The binder covers a largely helical face of an AraC/XylS-type helix-turn-helix domain, where nonpolar patches alternate with charged side chains, and reaches onto the C-terminal tail. All structures and outcomes here come from computation, and none has been measured.

Target: MLDIAVAQIRAQLQAGDVSIEDAARSMDTSVRTLQRELQQAGADFRSLTSAVRIERATELLMGTNVSVTSISEELGYSSPAGFSRAFRKATGLGPREFRSTDPGNDRRGVKWQDAFVAPMG

Starting two-helix binder: MSEEELEKLKEFAKRLARKARRMFRNGVKNAKTKEDLNIAKIISRLMLRRIFELRLRRLRALRRRRRRRR

Computed backbone of the complex, before any changes:
């Protein structure tokens, strides 16, 4: 259940809007059933969406040079400041600080997107 | 996948694992509500799954390269 819901939220972030109605429809279930099953797994849709947004943000911060403003917009935050607060609360670092900090090495120029976004074949 | 791309994948997964550990520790430390704690736990699970996916992709690519070599 949780893994499937995460996949739907990730797909919806790419499209720009995240909706429990669309997620339930894609999972061939009702909103009420989805909410109940998430609660039984120790989550709810809002918390799950927040977590997916933060996880996606880490990928963008580590793998690309996309600006914090653009990341905020892509992930559906109302403002860059709101994104930064949520990110710091979840990770202990602001987005810019996160991008520049590596516990084992202070800097790497590796662009994740370039390495793993290549088409199949 | 080239050898260079495979090495970058390996290094990126290592960096992601280190950051995931720090993020979990900080998220639990900073949690003020049950919701905060749940979010930290979910983020950790998502990042670990991503790390596994990256490692599996690398292993599959290595197996593919070995079958093609002579």
């Amino acid at each position: 259940m949780l893994d499937i819901a995460v996949a739907q939220i990730r797909a919806q972030l790419q499209a720009g809007d995240v909706s429990i109605e669309d997620a339930a429809r894609s999972m061939d279930t009702s909103v009420r059933t989805l909410q109940r099953e998430l609660q039984q797994a120790g989550a709810d849709f809002r918390s799950l969406t927040s977590a997916v947004r933060i996880e996606r943000a880490t990928e963008l911060l580590m793998g690309t040079n996309v600006s914090v403003t653009s990341i905020s917009e892509e992930l559906g935050y109302s403002s860059p400041a709101g994104f930064s607060r949520a990110f710091r609360k979840a990770t202990g670092l602001g987005p810019r600080e996160f991008r520049s900090t590596d516990p084992g090495n202070d800097r790497r120029g590796v662009k994740w997107q370039d390495a793993f976004v290549a088409p199949m074949g | 996948m080239s050898e260079e791309e495979l090495e970058k994948l390996k290094e990126f997964a290592k960096r992601l694992a280190r950051k995931a550990r720090r993020m979990f520790r900080n998220g639990v430390k900073n949690a003020k509500t049950k919701e905060d704690l749940n979010i930290a736990k979910i983020i950790s699970r998502l990042m670990l799954r991503r790390i596994f996916e990256l490692r599996l992709r690398r292993l599959r690519a290595l197996r593919r390269r070995r079958r093609r070599r002579r």

Swaps always refer to the binder, and each variant is compared with the incumbent, the best design so far.

L9F with D36T is predicted to be strongly deleterious. Binder L9 lay against target F116 and binder D36 formed a salt bridge with target K89. Threonine cannot supply that charge, but with no reliable pose, neither swap can be singled out.

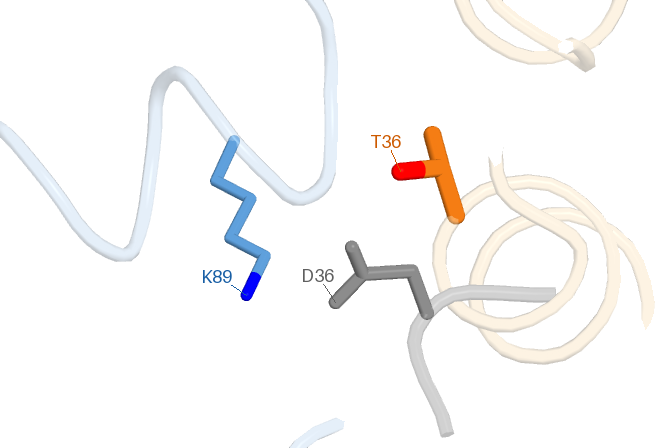
D36T beside target K89, with the old side chain gray, the new one orange and the target blue. In every panel, a dashed line is a polar contact in that particular model; a bond that most other predictions lack is treated as absent in the text.

Combining R15L, I39N and R50H gives a far poorer predicted binder that cannot be placed reliably. The arginines paired with target D102 and E59, and the isoleucine covered target S47, S50 and A51, so charge pairing and nonpolar contact probably suffer together.

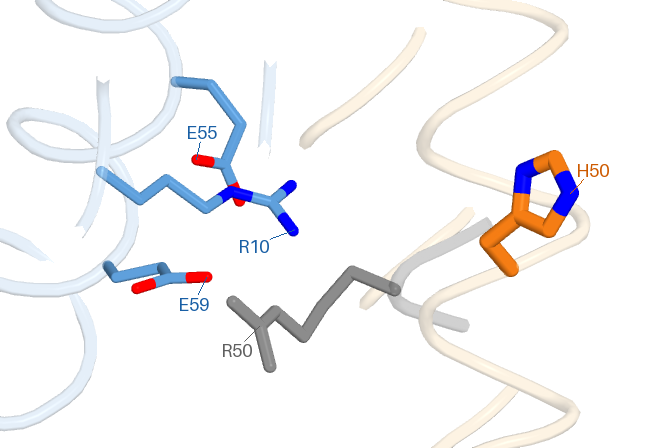
R50H overlaid on the earlier pose, with target R10, E55 and E59.

E5I plus D36Y underperforms badly in silico, with no dependable pose. Binder E5 had no consistent partner, so suspicion falls on losing the bridge to target K89 again, though this isn't isolated.

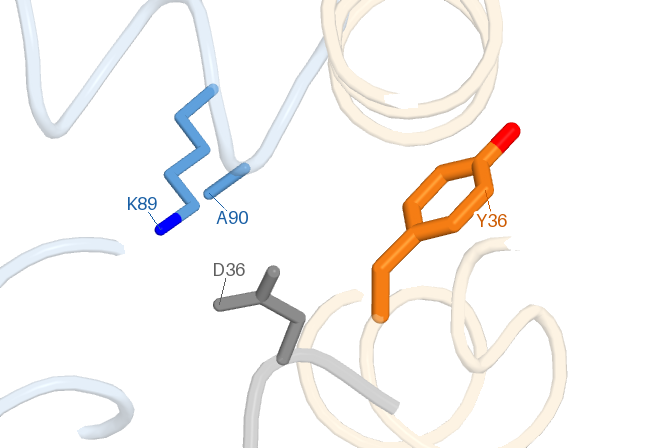
D36Y overlaid on the earlier pose, with target K89 and A90.

L16Y with I42L is predicted to be beneficial and becomes the incumbent. The tyrosine keeps leucine's contact with target M62, reaches E59 and hydrogen-bonds to E55, plausibly suiting a spot that is partly greasy and partly acidic. Binder L42 keeps target L48 while trading A51 for A43 and S47, and binder R15 gains a hydrogen bond to the target's M62 backbone. Either swap could be responsible.

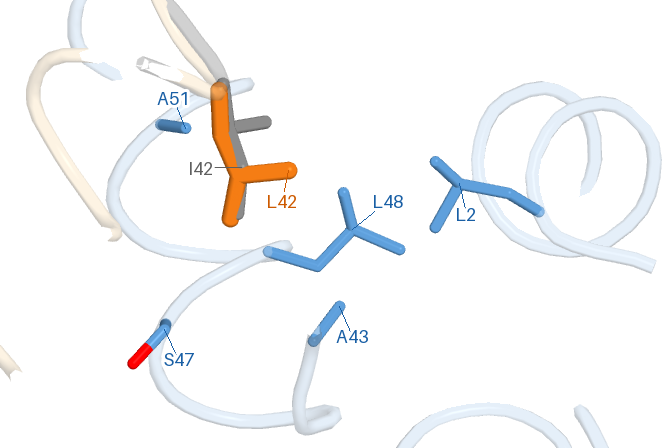
I42L among target L2, A43, S47, L48 and A51.

For Y16H with E53Y, the predicted effect is strongly negative. Histidine still touches target M62 but loses E55 and E59, perhaps because it is shorter, and binder R15 loses its backbone bond. Binder position 53 has no lasting contact either way.

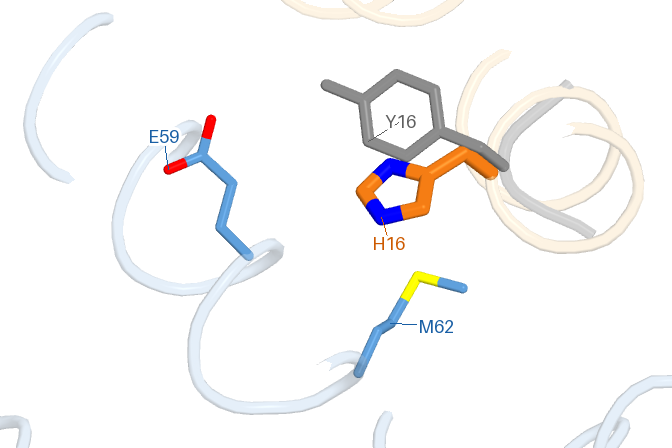
Y16H near target E59 and M62, with the old binder overlaid on the new pose.

The F12L and I43L variant is expected to be a weaker binder. Position 12 gives up target M62 and F116 for W112, while position 43 keeps target I54 but moves from A51 to E55 and A90. Binder R15 loses target M62 and binder Y16 switches its hydrogen bond from target E55 to T58, suggesting that the helix settles differently.

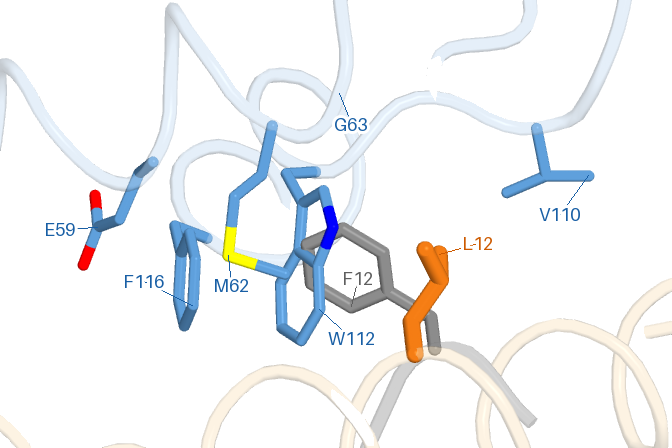
F12L among target E59, M62, G63, V110, W112 and F116.

L54S alone is predicted to be deleterious. The leucine only grazed target F116, and serine touches A115, which explains little. The cost may be indirect, since binder R15 loses its bond to the target's M62 backbone and binder Y16 leaves target E59.

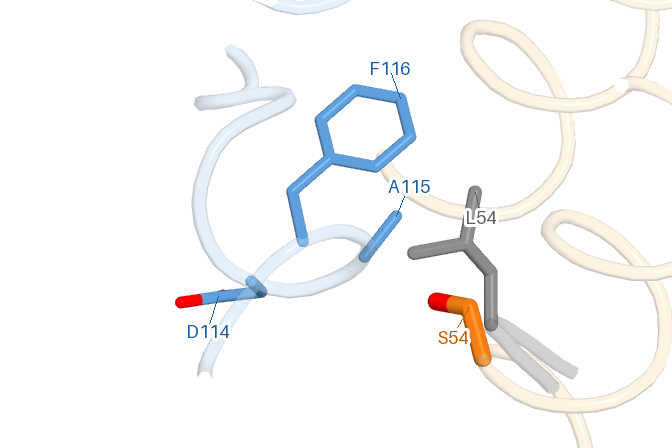
L54S beside target D114, A115 and F116.

K19Q outperforms in silico and is carried forward. Glutamine keeps lysine's contacts with target M62 and F98 and drops the one with D102. An uncharged polar group may sit more comfortably than a charge beside those nonpolar residues, although no new interaction accounts for the gain.

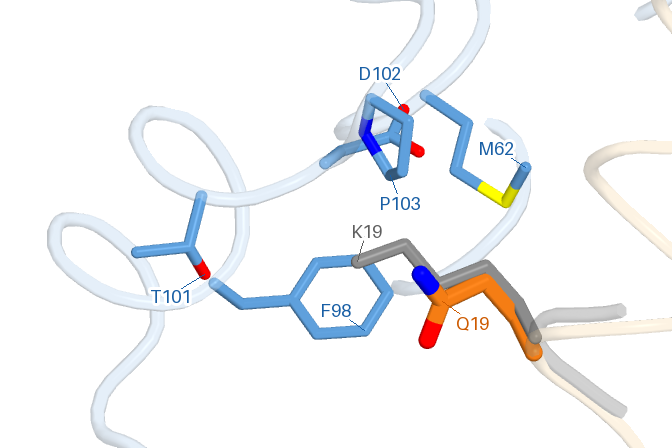
K19Q with target M62, F98, T101, D102 and P103.

Q19F together with I43F makes a much poorer predicted binder. Binder F19 keeps target F98 but trades M62 for P103, and binder F43 leaves target A51 to span I54, E55, T58 and T91. The added rings may displace the first helix, since binder L9 loses target F116 and binder R15 loses M62.

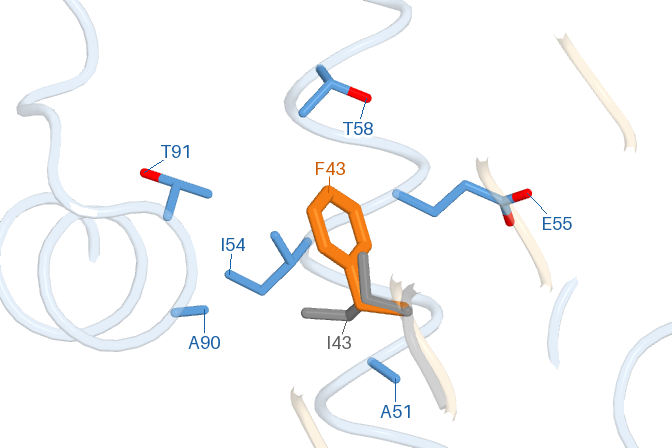
I43F among target A51, I54, E55, T58, A90 and T91.

K8W with Q19V is predicted to be neutral, so the incumbent stays. Tryptophan adds target F116 to lysine's contact with W112, and valine touches target M62 and F98 as glutamine did. Both may be tolerated, or their effects may cancel.

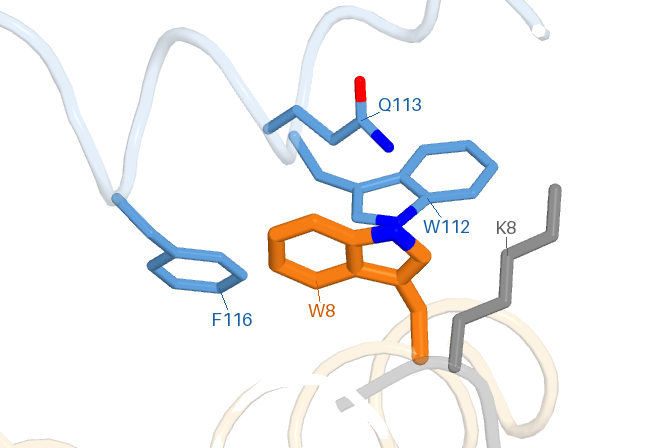
K8W beside target W112, Q113 and F116.

The triple swap N26T, N38M and R50K is expected to be a stronger binder and takes over as incumbent. Binder T26 still touches target T91 but loses asparagine's hydrogen bond to its backbone, a bond binder R22 now makes. Where N38 had no persistent contact, methionine lies across target G42, A43 and S47. Binder K50 keeps the salt bridge to target E59 and adds a hydrogen bond to the F116 backbone. Extra coverage and that new bond are both plausible contributors.

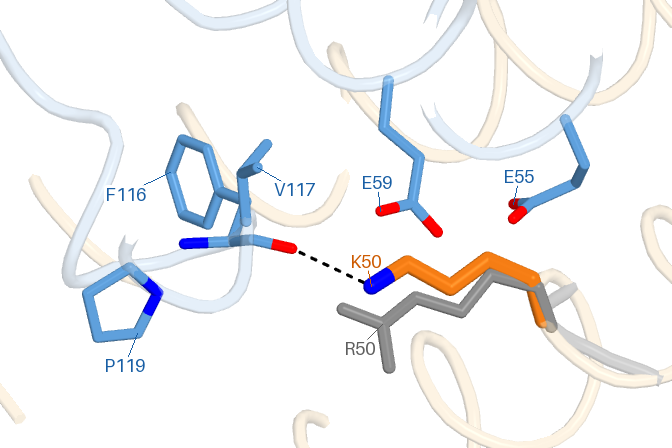
R50K with target E55, E59, F116, V117 and P119.

With K8T, the predicted effect is negligible and the incumbent stands. Contact moves from target F116 to V110 and W112, suggesting that this position is undemanding.

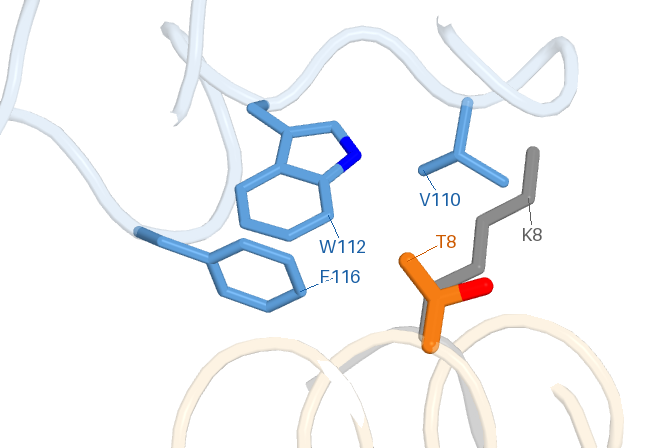
K8T beside target V110, W112 and F116.

Y16W, R45K and R49I together perform about the same in silico and are not kept. Tryptophan loses the hydrogen bond to target E55 but spreads over E55, T58, E59 and M62. Binder position 45 still touches target L2, while isoleucine forfeits the salt bridge to target D3. The broader ring may offset those losses, or the lost bonds may matter little.

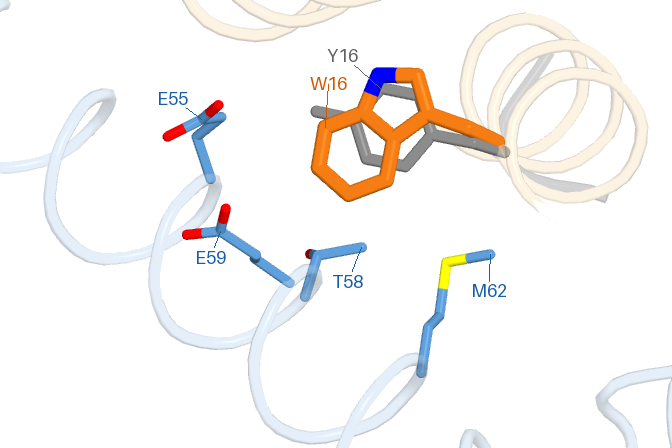
Y16W among target E55, T58, E59 and M62.

R57S is predicted to be neutral, leaving the incumbent in place. Serine loses arginine's hydrogen bond to the target's A115 backbone, so that bond looks dispensable.

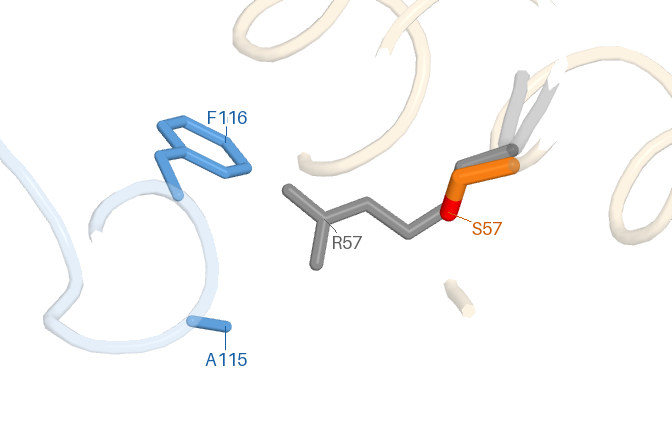
R57S near target A115 and F116.

For Q19L, the predicted effect is negative. Leucine keeps target M62 and F98 and adds T58, but binder R15 loses its hold on M62 and binder K8 leaves target F116. Since valine appeared tolerable here, leucine's shape is a likelier problem than its nonpolar character.

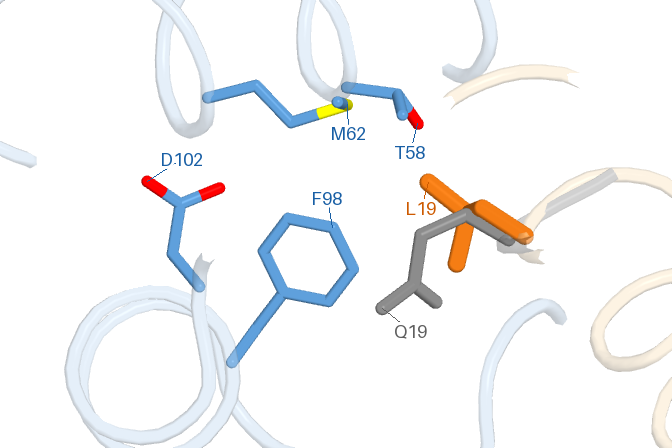
Q19L with target T58, M62, F98 and D102.

L42K plus R49V is expected to be a far weaker binder, and no trustworthy pose emerges. Leucine sat against target A43, S47 and L48, and arginine paired with target D3. That bridge was lost earlier without a net penalty, so a charge on the leucine's mostly nonpolar patch is the likelier cause.

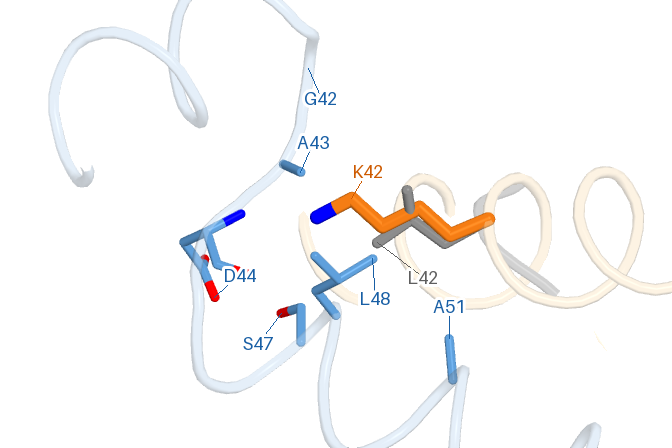
L42K overlaid on the earlier pose, with target G42, A43, D44, S47, L48 and A51.

G27W is predicted to be strongly deleterious. Glycine only brushed target A90, whereas tryptophan hydrogen-bonds to its backbone. The contacts don't explain the drop, though so much bulk may strain the binder or its fit.

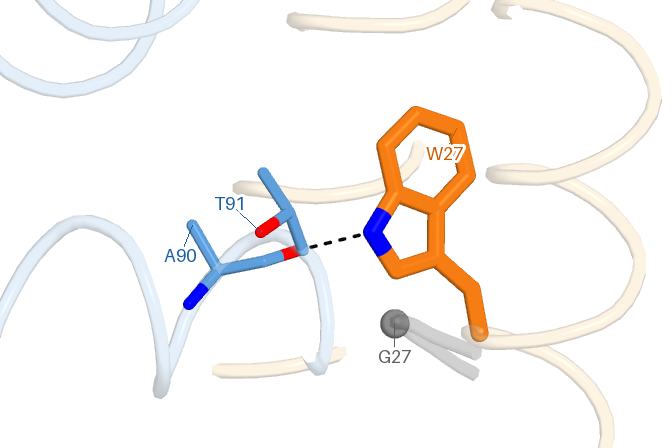
G27W beside target A90 and T91.

F12L with M23Y underperforms severely in silico and yields no reliable placement. Binder F12 touched target M62, G63, W112 and F116, and binder M23 lay against target T91 and F98. Leucine offers less surface and tyrosine is less adaptable than methionine, so both could hurt.

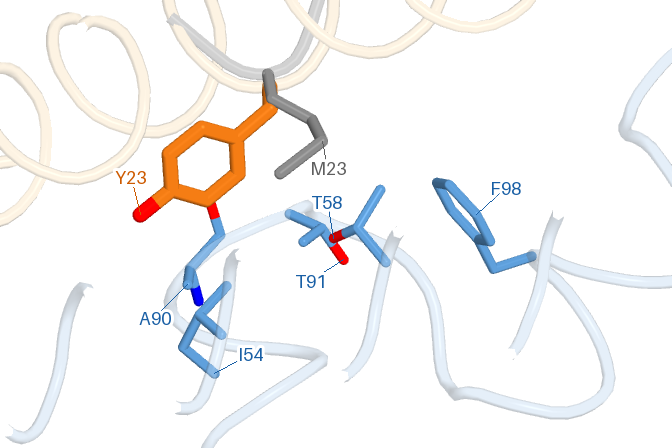
M23Y overlaid on the earlier pose, with target I54, T58, A90, T91 and F98.

Y16E with D36M gives a much poorer predicted binder whose position is uncertain. Glutamate replaces a ring that touched target M62 and bonded to E55, probably inviting repulsion from E55 and E59. Methionine, meanwhile, cannot form the salt bridge to target K89.

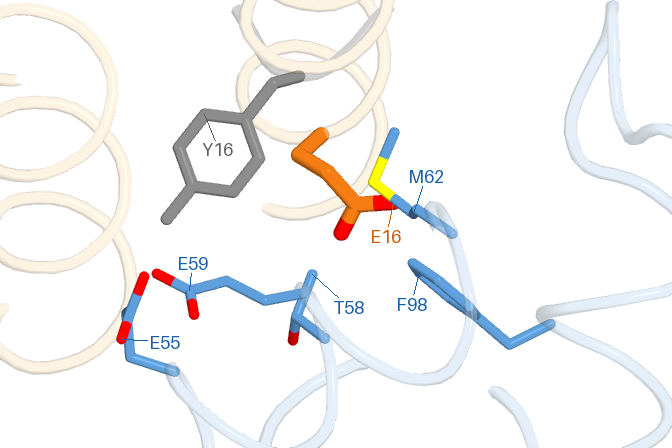
Y16E overlaid on the earlier pose, with target E55, T58, E59, M62 and F98.

The best design carries L16Y, K19Q, N26T, N38M, I42L and R50K. It is a far better predicted binder than the start, with a confidently modelled interface.

Its sequence: MSEEELEKLKEFAKRYARQARRMFRTGVKNAKTKEDLMIAKLISRLMLRKIFELRLRRLRALRRRRRRRR

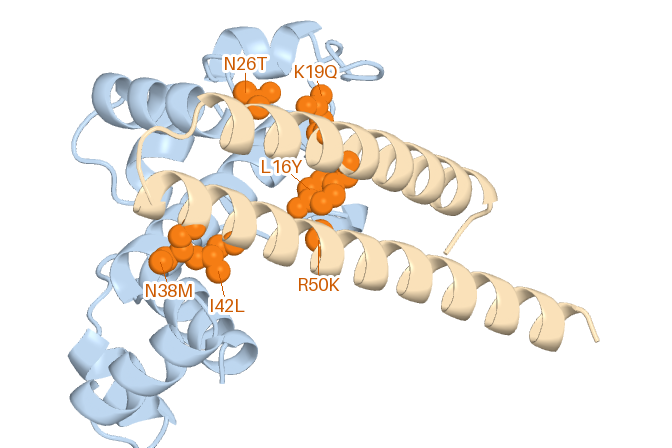
The whole complex, with the target pale blue, the binder pale orange and the changed side chains as orange spheres.

On the binder's first helix, the predictions favor a snug fit around target M62. That means phenylalanine at 12, also reaching target W112 and F116, a large aromatic at 16 beside target E55, and glutamine at 19, where valine may also serve. They favor arginine at 15, paired with target D102; its bond to the M62 backbone disappears in several poorer variants. Binder M23 covers target T91 and F98.

On the second helix, they favor nonpolar side chains at 38, 39, 42, 43 and 46 along the target stretch from G42 to E55, with aspartate at 36 for target K89 and lysine at 50 for target E59. Most of these preferences rest on combined swaps, and position 46 was never varied.

Binder positions 8 and 57 look flexible. The predictions argue against tryptophan at 27, leucine at 19 and serine at 54, and, less directly, against an acid at 16, a charge at 42, added rings at 19, 23 or 43, and losing the aspartate at 36.